Substitutions in a minibinder against a Flavobacterium GldM C-terminal domain-containing protein

The target was the gliding motility-associated protein GldM C-terminal domain-containing protein from Flavobacterium, possibly a single domain of it. Its binding site combined hydrophobic side chains on strands with polar and charged residues, mostly in the adjoining loops.

Target sequence: MKRLLYIFLCLPLLHFSQKKDCIYDFEEKTDSTYIKATNEKLMYEKVFGNSKEFIQFKLINNNGVPTLSFQFIQKSQDFIPVTCFNNKSKIILQLEDGKIVSLISGIDEVCSNLTYIDSEKSNIRLLNGYFLFTKPNYESLKKSRITVMRVHFAGESKDYIISDELQSEILNQTLKPSRYFIENLECIE

Starting binder, a helical design of 64 residues: DEEEEETLKKFRKFLKKFRKEHGGEEGKEILEYLEKHEKVFANIYKKFQKKNEDFEDFVFEYFQ

Predicted starting complex, target first:
Amino acid sequence: MKRLLYIFLCLPLLHFSQKKDCIYDFEEKTDSTYIKATNEKLMYEKVFGNSKEFIQFKLINNNGVPTLSFQFIQKSQDFIPVTCFNNKSKIILQLEDGKIVSLISGIDEVCSNLTYIDSEKSNIRLLNGYFLFTKPNYESLKKSRITVMRVHFAGESKDYIISDELQSEILNQTLKPSRYFIENLECIE
Amino acid sequence: DEEEEETLKKFRKFLKKFRKEHGGEEGKEILEYLEKHEKVFANIYKKFQKKNEDFEDFVFEYFQ
Repeated sequence: MKRLLYIFLCLPLLHFSQKKDCIYDFEEKTDSTYIKATNEKLMYEKVFGNSKEFIQFKLINNNGVPTLSFQFIQKSQDFIPVTCFNNKSKIILQLEDGKIVSLISGIDEVCSNLTYIDSEKSNIRLLNGYFLFTKPNYESLKKSRITVMRVHFAGESKDYIISDELQSEILNQTLKPSRYFIENLECIE
Repeated sequence: DEEEEETLKKFRKFLKKFRKEHGGEEGKEILEYLEKHEKVFANIYKKFQKKNEDFEDFVFEYFQ
């Protein structure tokens, strides 16, 4: 009787699918091409006065090569200076276990776009970059939370604290961006 | 497409040169990966050549 109870409790856990419920914005499969991309996930939110900054991630499988889509959004009633990526741009991830993972840009020079939202009397800049995961420590992303992200923009670098608990004002939710790769990297494998 | 074939042709020429210059165990692993994902890396190679940037530096940074 105790044996049957233990087996019953374990069976549901063992039969629970390890298949991630992945949500894709895009998937294209042809004889010669395979590309899929996950939906955006909020990784960073800073609200200060009339200004807001956001960072969002998407994961992309580009013909078997894992790629990160990095989206940087700035909103302000004030002027927003342009920010760019170039072929020297990088993302450096510090993991909780002390390991460092680097992501490198291909050669895509791109600068933030400027749009004005009249109903909010606000400027918005949007910058998208695409980064390849370098080989060293890549597997550690699946096992260790992100702590700090350093972004090398064209001409400057900035550090972003990646929280284990993000209280998002814009989404009115609590998120766990530190676990992003632990939870999502398998979606593009 | 004719442009894609030209891109692959130029990239394969780079791979031949790379094999000759970096024939050790590490170089062989890099070549295998670049060949496996030829379509992706040929397109990156094309962008580096257009900008007159060093693709070999990119390769070593990717695999470090």

At the start, Tyr62 in the binder's fourth helix lay against target Ile104 and the stretch from Leu132 to Lys135, while binder His37 and Val40 covered a patch around target Val65. All structures and outcomes here were computed, not measured. Each trial modified the running best, and substitutions always refer to the binder.

1. Tyr33Trp/Tyr62Lys replaced two tyrosines that rested on target Lys135, with Tyr62 also making a backbone hydrogen bond to it and covering the neighboring hydrophobic residues. Predicted binding was about unchanged, and the starting design was kept. The binder adopted a different pose, however, with Trp33 grazing target Asn63 and Val65 and Lys62 hydrogen-bonding to target Gln56. The tie therefore said little about what the tyrosines contributed in the original pose.

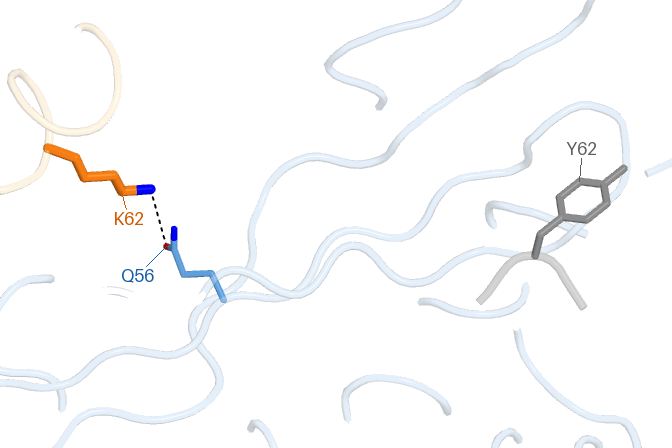
Tyr62Lys and target Gln56, with the old binder overlaid on the new pose, the old side chain gray, the new one orange and the target residue blue. Each close-up shows one of several predicted models, with close polar atoms joined by dashes; the text follows the consensus of the predictions, so the two can differ.

2. Lys16Glu/Gln64Met changed a first-helix lysine with no steady target contact and the terminal glutamine, which brushed target Pro136. The pair was computed to be favorable and became the running best. Glu16 stayed off the target and Met64 still only brushed Pro136, but binder Phe58 gained packing against target Leu132. A small adjustment in fit may have helped, though neither substitution could be credited alone.

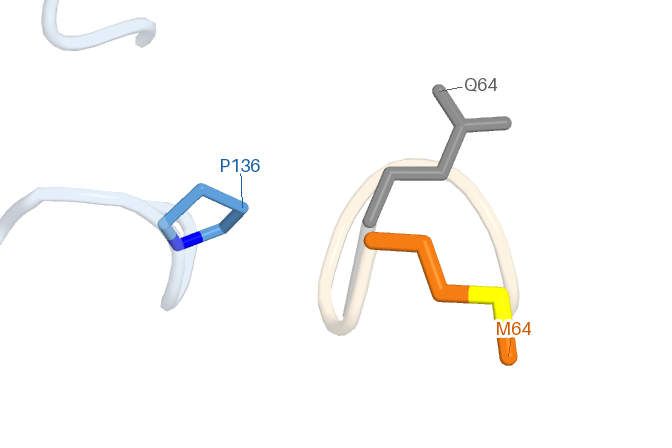
Gln64Met beside target Pro136.

3. Ile44Leu/Lys47Gln/Phe48Met/Glu61Pro altered the third and fourth helices. Ile44 had lightly touched target Gly106 and Leu132, Lys47 had hydrogen-bonded to the Gly106 backbone and leaned on target Asp108, and Phe48 had no lasting contact. Glu61 had formed a salt bridge with target Lys90 and lain against target Ile104. The set was predicted to impair binding severely and was discarded. No reliable pose emerged, so new contacts could not be assigned. Proline lacks the backbone amide hydrogen a helix relies on and may have distorted the turn carrying binder Tyr62, although the other changes could have contributed.

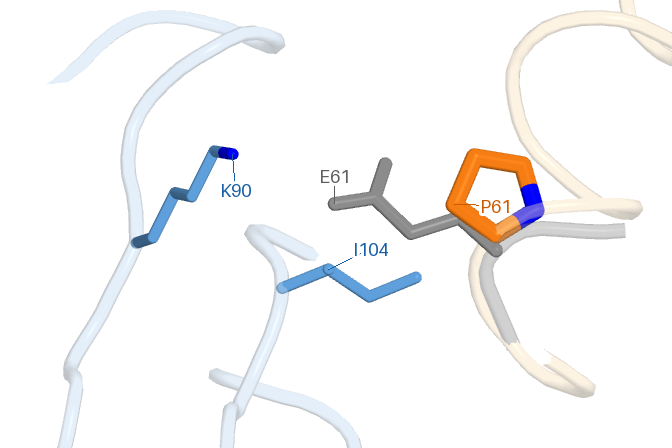
Glu61Pro with target Lys90 and Ile104.

4. Lys28Glu reversed a charge in the second helix, at a position without a steady target contact. It was computed to be neutral and was not retained. The glutamate found no partner either, which probably explained the indifference to charge.

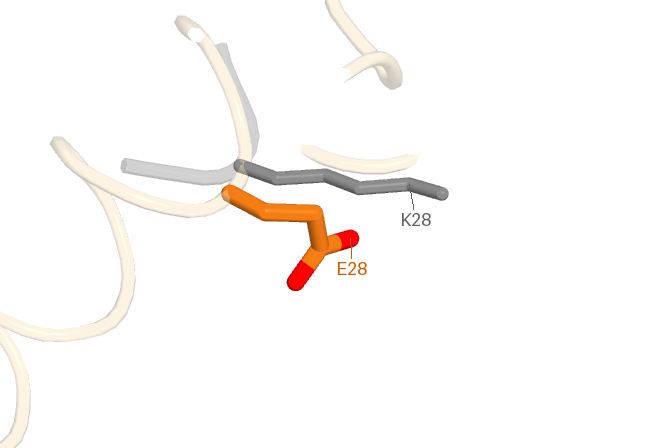
Lys28Glu, with no target residue near enough to draw.

5. Glu26Lys/Tyr45Phe/Lys46Gly/Phe48Tyr changed one residue in the second helix and three in the third, none in sustained contact with the target. Together they were predicted to stabilize the complex, and all were carried forward. Tyr48 now just reached target Asn87, and binder Phe41 settled against target Val65, while the other three new residues stayed off the interface. The benefit may have come indirectly through helix packing, but its source was not isolated.

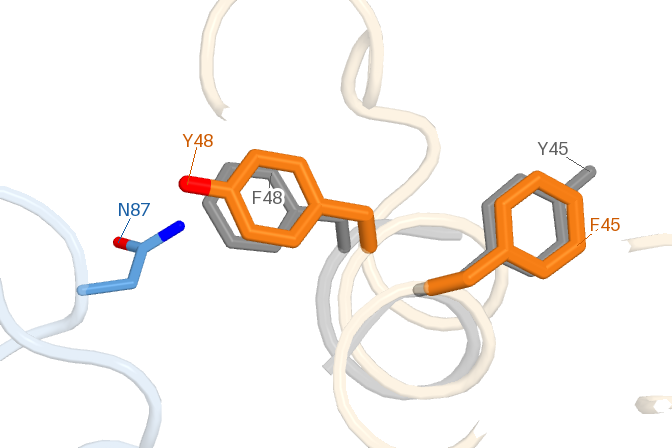
Phe48Tyr and Tyr45Phe with target Asn87.

6. Lys39Val/Glu53Thr/Glu61Val/Met64Glu touched several parts of the site. Lys39 had hydrogen-bonded to target Thr33 and the Ser32 backbone, and loop residue Glu53 to target Asn87. Glu61 had engaged target Lys90 and Ile104, and Met64 had skimmed target Pro136. The combination was computed to be strongly unfavorable and was dropped. Val39, Thr53 and Glu64 made only glancing contacts, and Val61 kept Ile104 without the salt bridge. Binder Tyr62 gained packing on target Phe133, but binder Phe41 left target Val65. Some of the lost contacts probably mattered, though this trial could not show which.

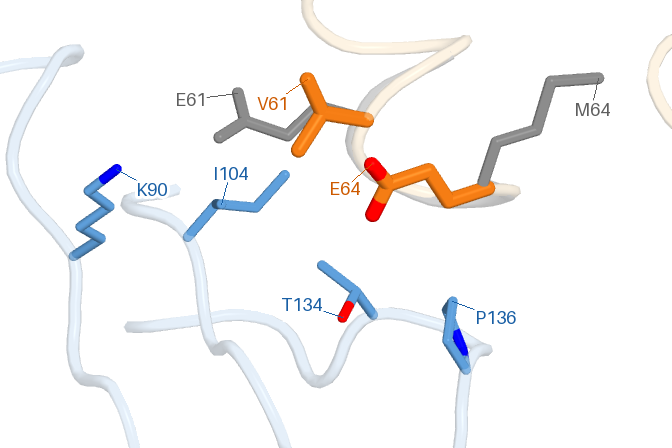
Glu61Val and Met64Glu with target Lys90, Ile104, Thr134 and Pro136.

7. Phe63Asn/Met64Gln replaced a fourth-helix ring lying on target Lys135 and restored the original glutamine beside target Pro136. The pair was predicted to destabilize the complex greatly, so the running best stood. Asn63 hydrogen-bonded to Lys135, Gln64 packed against Pro136, and binder Tyr62 picked up target Phe133. An exposed hydrogen bond competes with water and may have been a poor exchange for an aromatic ring along the lysine's aliphatic stem, though losing the methionine could also have counted.

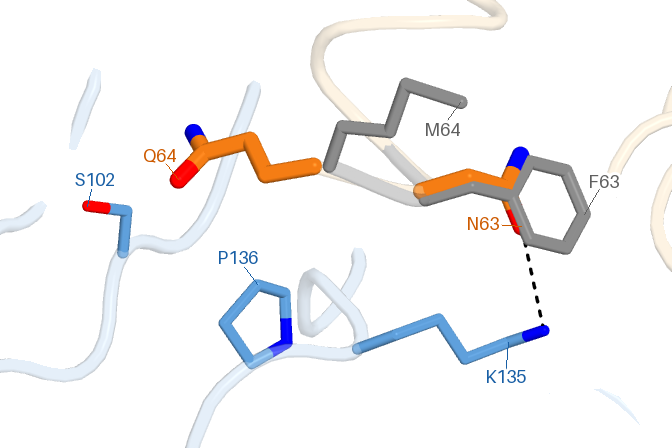
Phe63Asn and Met64Gln with target Ser102, Lys135 and Pro136.

8. His37Asn/Tyr48Phe/Lys51Asn/Met64Gln included the loop histidine that hydrogen-bonded to the backbone of target Asn63 and covered target Gly64 and Val65. Lys51 had rested on target Asn87, which Tyr48 grazed, and Met64 had brushed target Pro136. Computed to be highly unfavorable, the set was rejected. Asn37 kept only Val65, and binder Phe41 lost its contact there. Phe48 packed against Asn87 and Gln64 against Pro136, Asn51 hydrogen-bonded to target Asp108, and binder Ile44 moved onto target Gly106. These gains may not have offset the looser fit around Val65, but the substitutions were not separated.

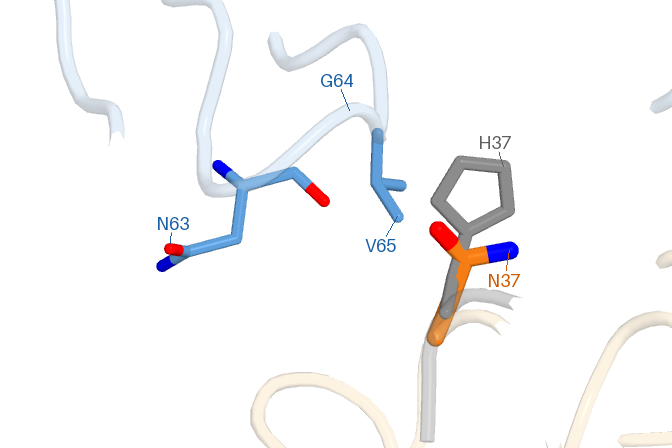
His37Asn with target Asn63, Gly64 and Val65.

9. Asp1Asn removed a negative charge from the binder's first residue, which had no steady partner on the target. Predicted binding hardly moved, and the aspartate stayed. Asn1 was likewise unengaged, as one might expect of a free terminus.

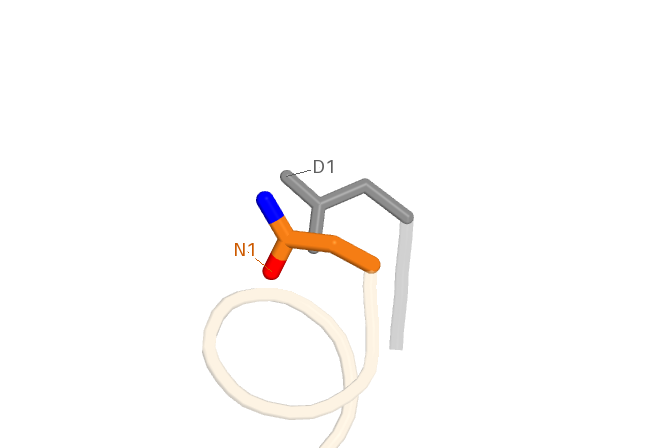
Asp1Asn, with no target residue within drawing distance.

10. His37Gln changed only the histidine that bonded to the target's Asn63 backbone and lay over Gly64 and Val65. It was predicted to impair binding and was set aside. Glutamine preserved the packing but lost the hydrogen bond. Asparagine had also failed to make that bond, suggesting that the rigid imidazole placed a polar group where neither amide readily could.

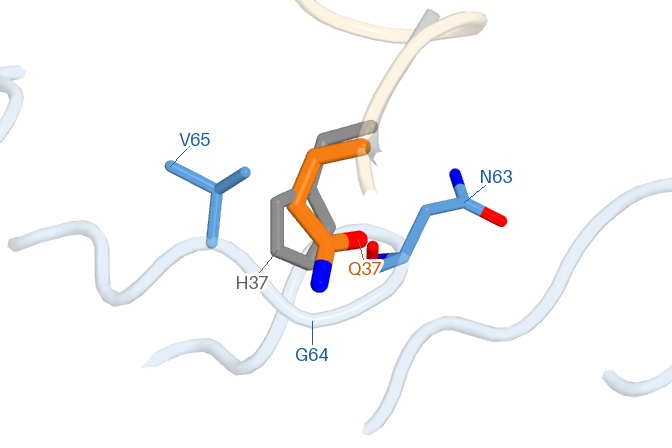
His37Gln alongside target Asn63, Gly64 and Val65.

11. Lys26Glu/Val40Ile reverted a noncontacting second-helix residue and enlarged the third-helix valine seated on target Asn62 and Val65. This pair was computed to be unfavorable and was not kept. Ile40 touched the same residues and Glu26 remained off the target, so the contacts did not explain the result. Crowding by the extra carbon and a longer-range charge effect were both possible.

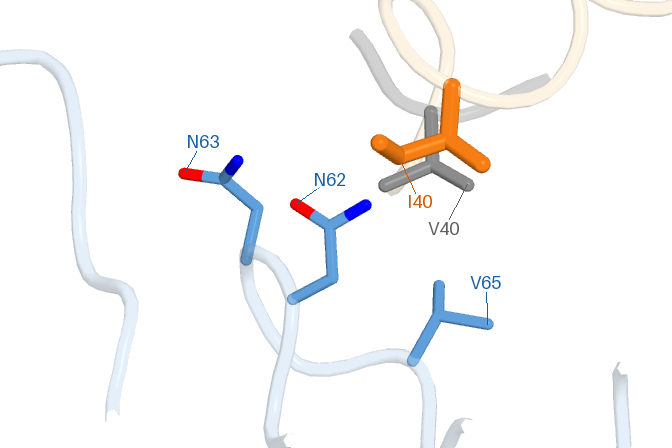
Val40Ile with target Asn62, Asn63 and Val65.

12. Lys47Ile put a branched hydrophobic residue in place of a third-helix lysine that by then packed only against target Asp108. The substitution was predicted to improve binding and gave the new running best. Ile47 contacted target Asn87, Ile107 and Asp108. Nearby, binder Lys51 formed a salt bridge with Asp108, binder Ile44 packed against target Gly106, and binder Phe41 traded target Val65 for Leu132. The compact nonpolar side chain probably suited Ile107 better and helped seat the whole helix.

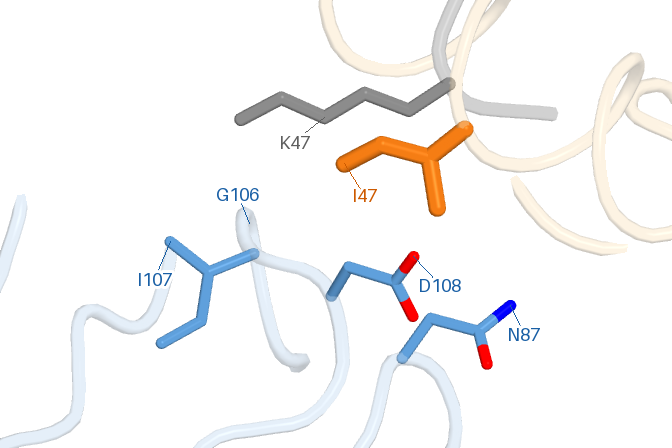
Lys47Ile with target Asn87, Gly106, Ile107 and Asp108.

13. Ile44Tyr/Glu53Ala enlarged the residue on target Gly106 and Leu132 and truncated the loop glutamate, which hydrogen-bonded to target Asn87 and now formed a salt bridge with target Lys88. A large destabilization of the complex was predicted, and both were discarded. Tyr44 kept the same neighbors, while Ala53 lost both polar interactions and scarcely reached Asn87. Binder Ile47 also lost Asn87, and binder Phe41 returned to target Val65 as binder Phe58 replaced it on Leu132. The missing carboxylate, the bulky ring or both could have been responsible.

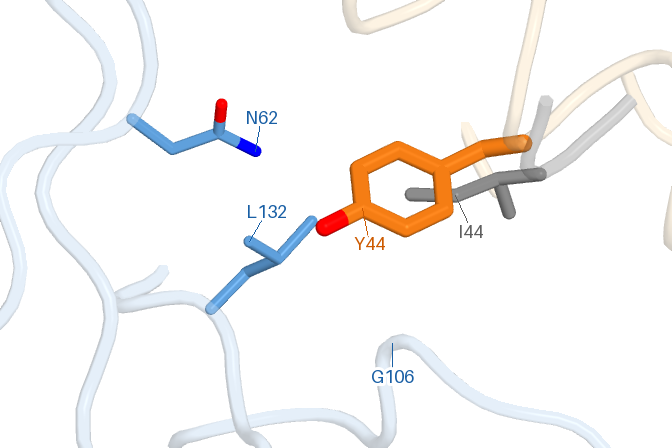
Ile44Tyr with target Asn62, Gly106 and Leu132.

14. Glu61Leu replaced the fourth-helix glutamate that paired with target Lys90 and lay against target Ile104. The computed effect was negligible, and the running best was unchanged. Leu61 made only faint contact with target Ile104 and Thr134. The salt bridge thus appeared dispensable, perhaps because water solvated those charges about equally well.

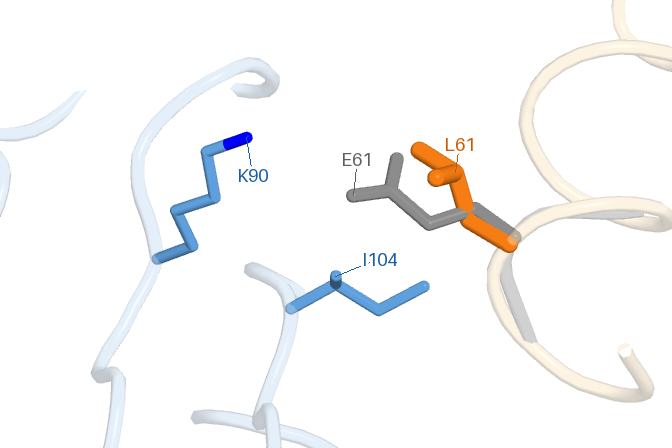
Glu61Leu with target Lys90 and Ile104.

15. Glu53Asp/Glu61Asp shortened two acidic side chains, the first engaging target Asn87 and Lys88 and the second target Lys90 and Ile104. The complex was predicted to be about as stable as before, and the glutamates were retained. Both aspartates preserved those interactions, with Asp53 also packing against Lys88. Binder Phe41 gained target Val65, binder Tyr48 packed against Asn87, and binder Lys50 formed a salt bridge with target Asp108, without net benefit. Side-chain length seemed to matter little here.

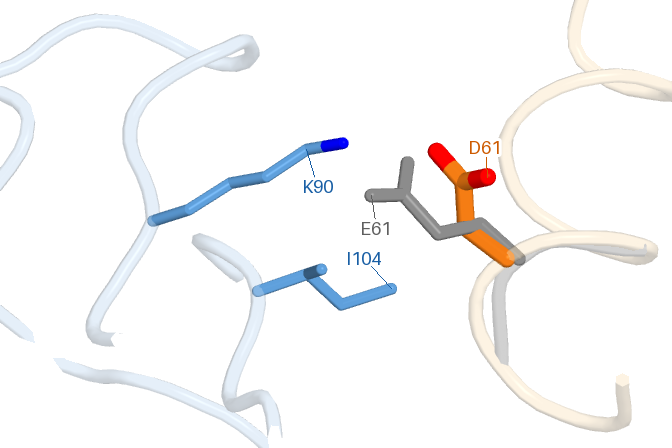
Glu61Asp beside target Lys90 and Ile104.

16. Lys39Thr shortened a residue early in the third helix that hydrogen-bonded to target Thr33. It was computed to make little difference and was not adopted. Thr39 lost the bond and merely brushed target Asn63, suggesting that this peripheral interaction contributed little.

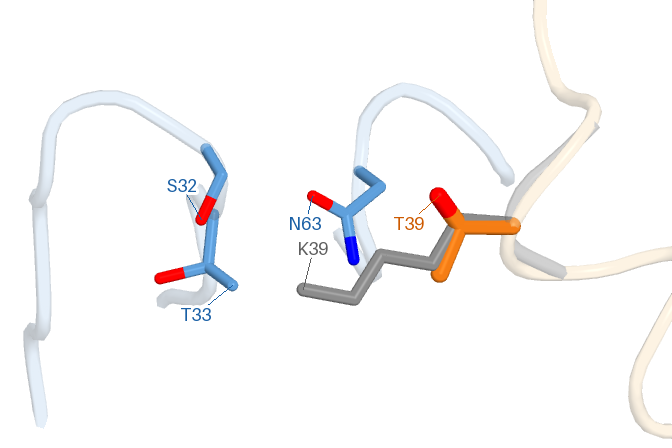
Lys39Thr with target Ser32, Thr33 and Asn63.

The best design overall came from trial 12 and carried Lys16Glu/Glu26Lys/Tyr45Phe/Lys46Gly/Lys47Ile/Phe48Tyr/Gln64Met. It was predicted to bind far better than the start, with a confidently modelled interface.

Final sequence: DEEEEETLKKFRKFLEKFRKEHGGEKGKEILEYLEKHEKVFANIFGIYQKKNEDFEDFVFEYFM

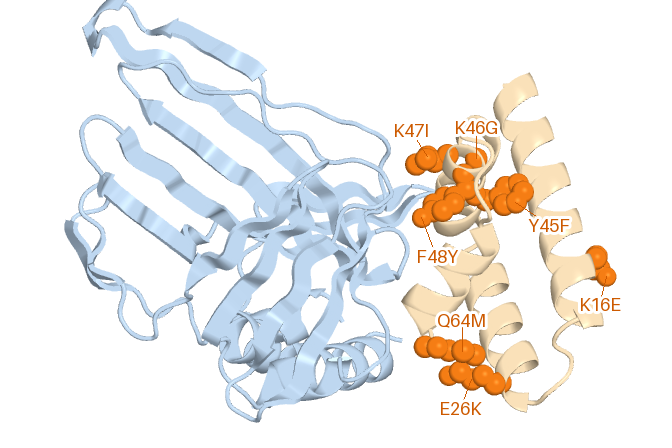
The whole final complex, with the target pale blue, the binder pale orange and side chains that differ from the start as orange spheres.

The predictions favored a binder with a nonpolar third-helix face: Val40 on target Asn62 and Val65, Phe41 and Ile44 on target Leu132, and Ile47 against target Ile107. Binder aromatics completed the interface, with Phe58 and Tyr62 on target Ile104, and Tyr33, Tyr62 and Phe63 around target Lys135. The clearest preferences, each isolated by a single substitution, were isoleucine over lysine at binder position 47 and histidine over glutamine at 37, where it bonded to the target's Asn63 backbone. Less directly, the predictions favored an acidic residue at binder position 53, facing target Asn87 and Lys88, whereas the polar contacts of binder Lys39 and Glu61 were each expendable. The changes to avoid, though seen only in combinations, included proline in the fourth helix, a small polar residue at 63, added bulk at 40 or 44, and loss of the carboxylate at 53.